# Antibody Fv substitutions against pyocin activator protein PrtN

Target, pyocin activator protein PrtN: MSNTFAMLLAKHKATSLSLTEVREGYFPHLKTDKSLRALITKGEIKLPTFKAHPSRVAPLRVRVEDLATYLDTQAQTAA

Starting Fv, numbered sequentially along each chain: VH: EVQLQQSGAELVRPGSSVKISCKGSGYTFTRSSMNWVKQRPGQGLEWIGQIYPESGWTNYNGKFKGKATLTADKSSSTAYMQLSSLTSEDSAVYFCASEIFTDYGSTVFWGQGTSVTVSS VL: DIVLTQSPASLTVSLGQRATISCRASESIYEFGKINLHWYQQKPGQPPKLLIYRVSNLQSGIPARFSGSGSRTDFTLTINPVEADDVATYYCQQLKDLTITFGGGTKLEIK

All structures and effects on binding described here were computed, and none has been tested by experiment.

## Light-chain F32->L and L95->N

Light-chain F32->L and L95->N together were expected to give a stronger binder than the starting design. In CDR-L1, the leucine lay against target K11 and H12 as the phenylalanine had. In CDR-L3, N95 stayed against target K13 and added a hydrogen bond that a leucine side chain cannot make, a plausible source of the gain. This design became the reference.

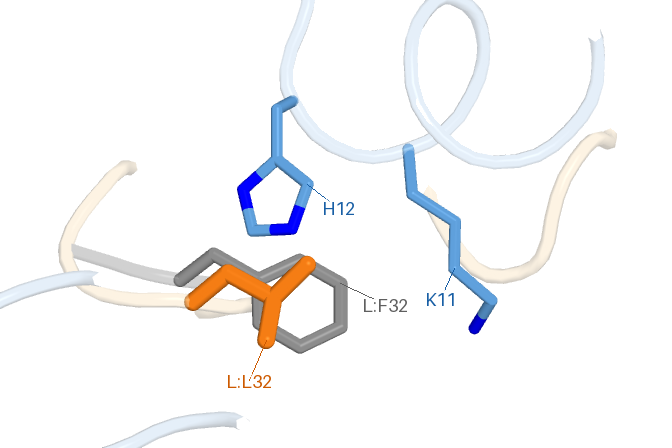
Light-chain F32->L beside target K11 and H12, with the old side chain gray, the new one orange and target residues blue. These views use one predicted model apiece and draw its polar contacts as dashes; the text counts only contacts that most of the models share.

## Heavy-chain R31->K and S55->D

Heavy-chain R31->K with S55->D was expected to hurt, and the reference stayed. R31 in CDR-H1 had rested on target T15, whereas lysine found no lasting partner despite having the same charge. D55 in CDR-H2 only grazed target M1, offering little in return.

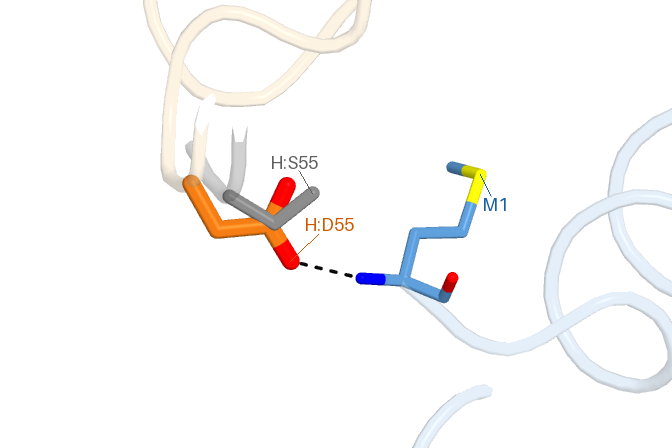
Heavy-chain S55->D near target M1, with the old binder superimposed on the new pose.

## Heavy-chain F101->G and D103->A

A much weaker binder was expected from heavy-chain F101->G and D103->A, both in CDR-H3, so neither was kept. Glycine gave up the ring's contacts with target L9, K13 and A14. Alanine preserved backbone-mediated hydrogen bonds to target T15, S16 and R61 but lost the aspartate's side-chain bond to T15. Added loop flexibility may also have contributed.

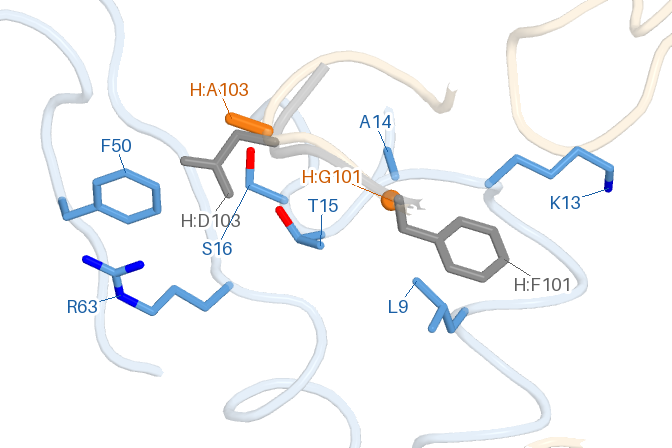
Heavy-chain D103->A and F101->G among target L9, K13, T15, S16 and R63.

## Heavy-chain Y52->W and W57->Y

Exchanging the CDR-H2 aromatics through heavy-chain Y52->W and W57->Y was expected to hurt, and the pair was dropped. W57 had covered target N3, A6, M7 and A10 along a helix, where the smaller tyrosine held no stable contact. W52 reached target L9 and A10 but not A6. The placement of each ring seemed to matter.

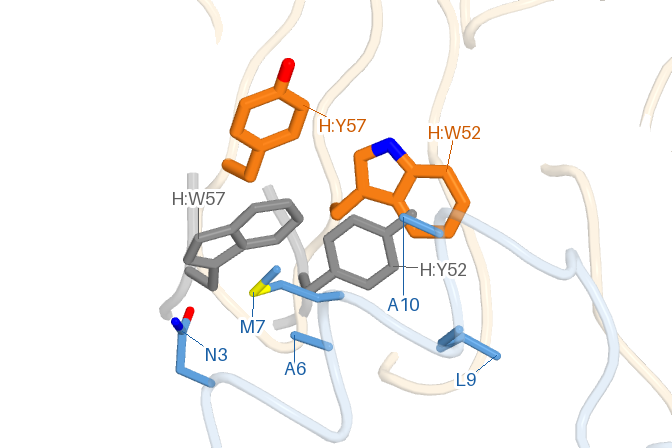
Heavy-chain Y52->W and W57->Y along target N3, A6, M7, L9 and A10.

## Heavy-chain F101->L and light-chain N36->L

Heavy-chain F101->L plus light-chain N36->L was expected to make little difference, leaving the reference unchanged. L101 still met target L9 and K13, though not A14, suggesting that an aliphatic side chain could stand in for the ring. Position 36 in CDR-L1 lay against K13 before and after.

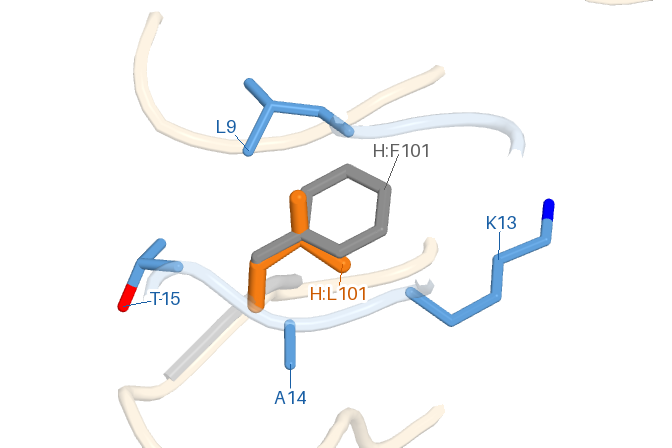
Heavy-chain F101->L beside target L9, K13, A14 and T15.

## Heavy-chain S33->L and light-chain K34->Q

The step combining heavy-chain S33->L and light-chain K34->Q was expected to help. Serine in CDR-H1 had made no consistent contact, while leucine reached target L9 and A10, probably burying more of that nonpolar helix face. In CDR-L1, Q34 traded a hydrogen bond to the target H12 backbone for one to target E21. Both substitutions entered the reference.

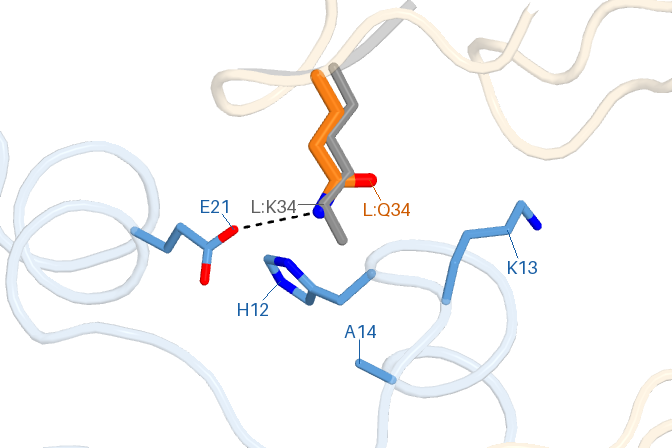
Light-chain K34->Q near target H12, K13, A14 and E21.

## Heavy-chain W57->M and F101->Y

With heavy-chain W57->M and F101->Y, the Fv was expected to be a far weaker binder, and the reference stood. Of the tryptophan's partners, methionine retained only target A6. Y101 kept the contacts of F101, so losing the broad indole surface was the likelier cause, although the added hydroxyl could not be excluded.

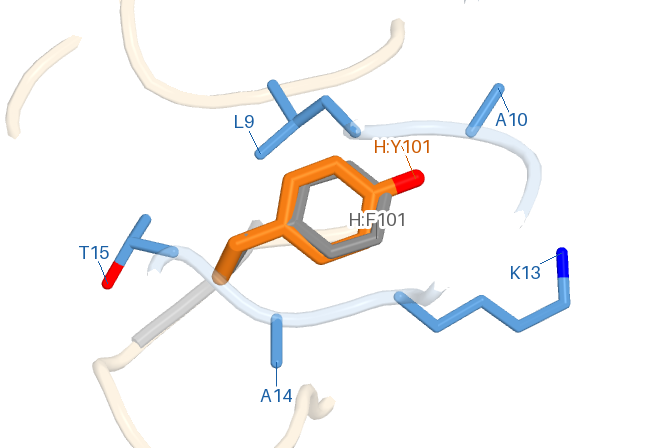
Heavy-chain F101->Y next to target L9, A10, K13, A14 and T15.

## Heavy-chain L33->G and light-chain E31->T

Heavy-chain L33->G and light-chain E31->T were expected to hurt considerably and were discarded. Glycine removed the nonpolar contact with target L9 and A10. E31 in CDR-L1 had only brushed target K11, but threonine gave up both that contact and a charge complementary to the lysine.

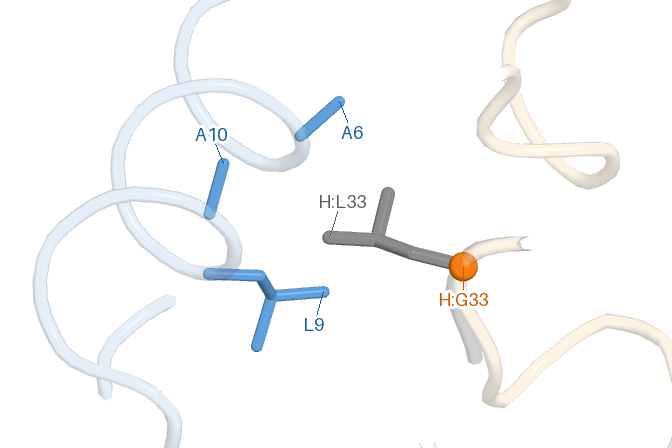
Heavy-chain L33->G facing target A6, L9 and A10.

## Heavy-chain L33->N, F101->L and Y104->G

The combination of heavy-chain L33->N, F101->L and Y104->G was expected to be a much weaker binder and was set aside. Polar N33 only skimmed the helix, and G104 in CDR-H3 lost the tyrosine's contact with target R61. Heavy-chain T102 also lost its backbone-to-backbone bond with target T15. L101 retained the phenylalanine's partners, making it the least likely cause.

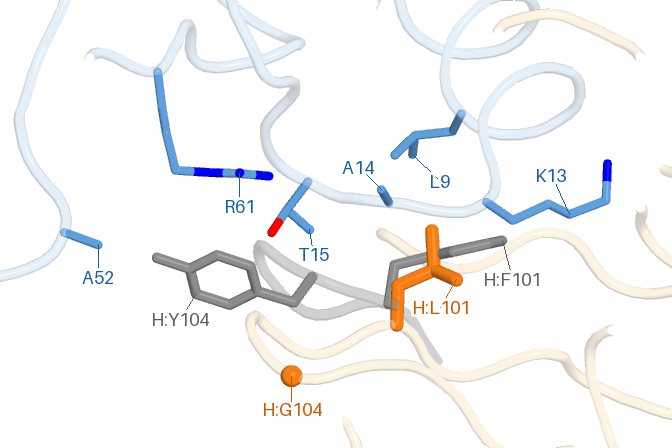
Heavy-chain F101->L and Y104->G with target L9, K13, A14, T15, A52 and R61.

## Heavy-chain F101->A and Y104->G

Heavy-chain F101->A together with Y104->G was expected to hurt, so the reference remained. Alanine held target A14 but not L9 or K13, and glycine scarcely reached target R61. Neighboring heavy-chain D103 lost a salt bridge to target R63, suggesting that the loop had shifted.

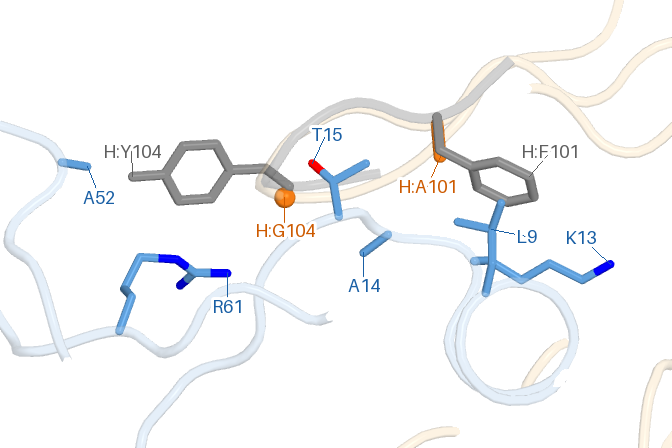
Heavy-chain F101->A and Y104->G near target L9, K13, A14 and R61.

## Heavy-chain F101->S and Y104->F

Heavy-chain F101->S and Y104->F were expected to neither help nor hurt appreciably, and were not adopted. Like alanine, S101 touched only target A14, but here a ring remained at 104, lying against target R61 and now A52. This suggested that bulk at 101 was dispensable in this setting, and that 104 needed its ring more than its hydroxyl.

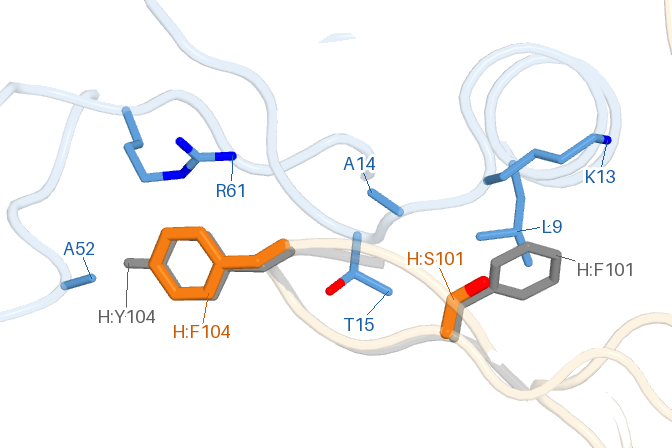
Heavy-chain F101->S and Y104->F near target L9, K13, A14, A52 and R61.

## Heavy-chain Y52->I, S55->I and T102->P

A far weaker binder was expected after heavy-chain Y52->I, S55->I and T102->P, and none was retained. The isoleucines touched target A6, but Y52's contacts with target M1 and F5 and S55's hydrogen bond to target N3 disappeared. In CDR-H3, P102 lost the backbone hydrogen bonds to target T15. Proline lacks an amide hydrogen and restricts the backbone, which probably suited this pairing poorly.

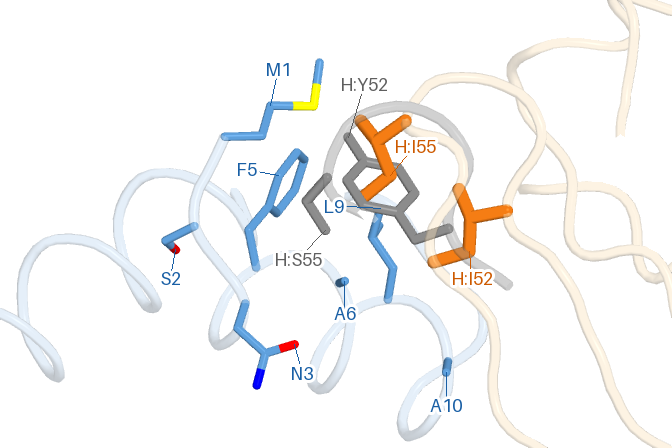
Heavy-chain Y52->I and S55->I near target M1, N3, F5, A6 and L9.

## Heavy-chain T30->Y and L33->R

In CDR-H1, heavy-chain T30->Y with L33->R was expected to hurt badly, and the reference was kept. Arginine gave up the contact with target L9 and A10 and put positive charge near target K13, likely causing repulsion. Position 30 stayed at the margin, with tyrosine just grazing target F5.

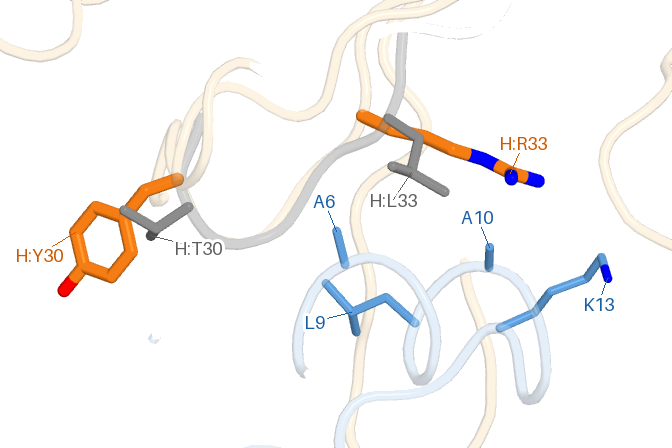
Heavy-chain L33->R and T30->Y with target A6, L9, A10 and K13.

## Heavy-chain Y104->D and G105->S, light-chain N36->E

Heavy-chain Y104->D and G105->S with light-chain N36->E were expected to yield a weaker binder and were not carried forward. Despite their complementary charges, D104 formed no salt bridge with target R61, nor E36 with target K13. S105 stayed as marginal as the glycine. The ring's contact with R61 was largely lost, as was heavy-chain D103's salt bridge to target R63.

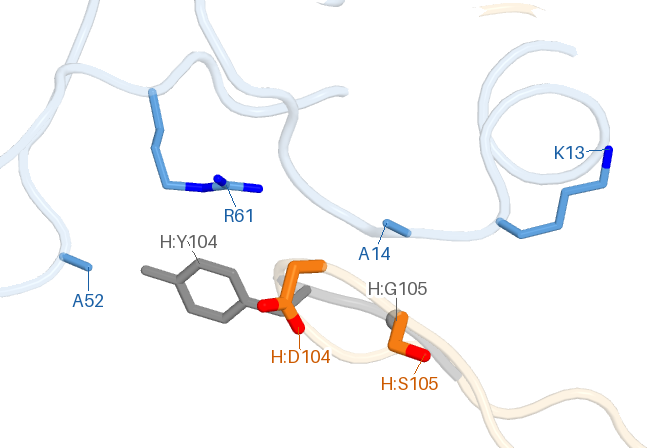
Heavy-chain Y104->D and G105->S near target K13, A14, A52 and R61.

## Heavy-chain W57->F and Y104->R

Heavy-chain W57->F and Y104->R were expected to hurt severely, leaving the reference in place. F57 covered target N3, A6 and M7 but missed A10. R104 still lay against target R61, now bringing like charges together. Either change could have driven the loss.

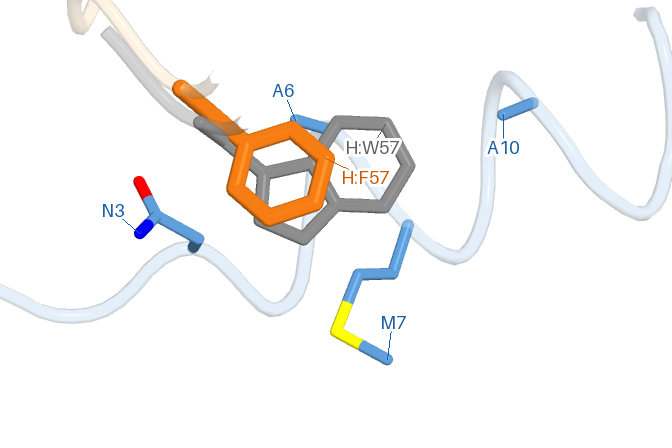
Heavy-chain W57->F against target N3, A6, M7 and A10.

## Heavy-chain S55->L and light-chain Q34->R

For heavy-chain S55->L with light-chain Q34->R, essentially unchanged binding was expected, and the reference stayed. L55 exchanged a hydrogen bond to target N3 for contact with target M1 and S2. R34 turned the hydrogen bond with target E21 into a salt bridge, while heavy-chain L33 lost target L9. Gains and losses may have canceled.

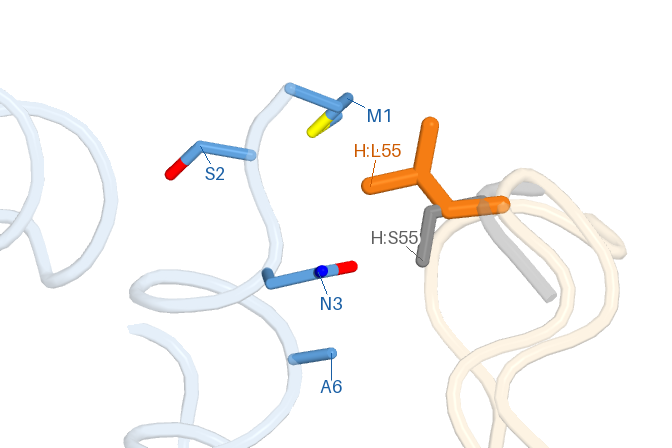
Heavy-chain S55->L beside target M1, S2, N3 and A6.

## Heavy-chain E99->Q and F101->L, light-chain Q34->K

Heavy-chain E99->Q and F101->L with light-chain Q34->K were expected to produce a stronger binder, and all were kept. The restored K34 bonded to the target H12 backbone and formed a salt bridge with target E21. Light-chain E31 also gained a salt bridge with target K11. L101 retained target L9 and K13, while position 99 in CDR-H3 only brushed K13 before and after. The light-chain contacts offered a plausible explanation, but no substitution was isolated.

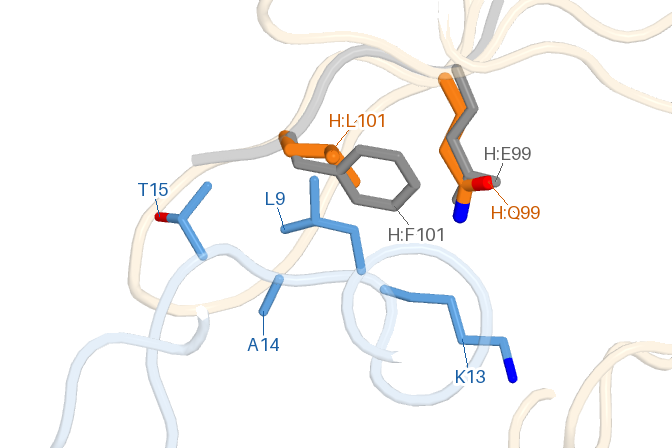
Heavy-chain F101->L and E99->Q near target L9, K13, A14 and T15.

## The resulting Fv

This last reference was the best overall, expected to be a far stronger binder than the start, with a confidently modeled interface. It carried heavy-chain S33->L, E99->Q and F101->L, and light-chain F32->L and L95->N.

Final sequence: VH: EVQLQQSGAELVRPGSSVKISCKGSGYTFTRSLMNWVKQRPGQGLEWIGQIYPESGWTNYNGKFKGKATLTADKSSSTAYMQLSSLTSEDSAVYFCASQILTDYGSTVFWGQGTSVTVSS VL: DIVLTQSPASLTVSLGQRATISCRASESIYELGKINLHWYQQKPGQPPKLLIYRVSNLQSGIPARFSGSGSRTDFTLTINPVEADDVATYYCQQNKDLTITFGGGTKLEIK

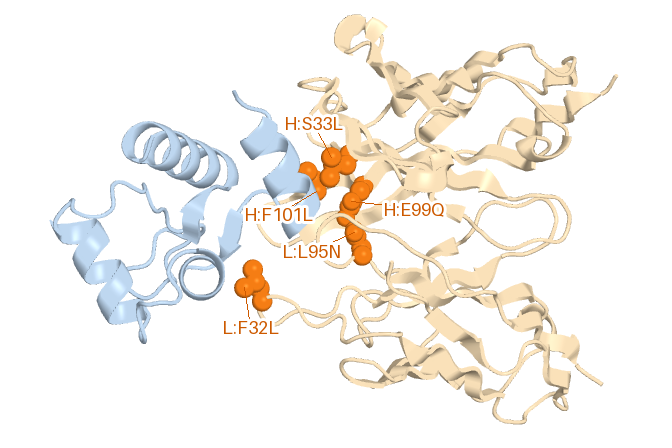
The whole final complex, with the target pale blue, the binder pale orange and side chains that differ from the start as orange spheres.

## What PrtN wants from a binder

The predictions favored nonpolar cover over the target helix from N3 to A10, supplied by heavy-chain L33, Y52 and W57. In CDR-H3, they favored a T102 backbone free to pair with target T15, D103 bonding to T15 and R63, and an aromatic ring at 104 against target R61. Heavy-chain 101 was more permissive, with leucine sufficient.

On the light chain, the models favored polar partners: N95 at target K13, the acidic E31 and D97 at target K11, and a hydrogen-bond donor such as lysine at 34 for target H12 and E21.

Since substitutions came in groups, the cautions are inferences. The predictions argued against shrinking heavy-chain W57, putting glycine or a polar residue at heavy-chain 33, proline at 102, removing the ring at 104, and placing arginine at 33 or 104, close to target K13 or R61.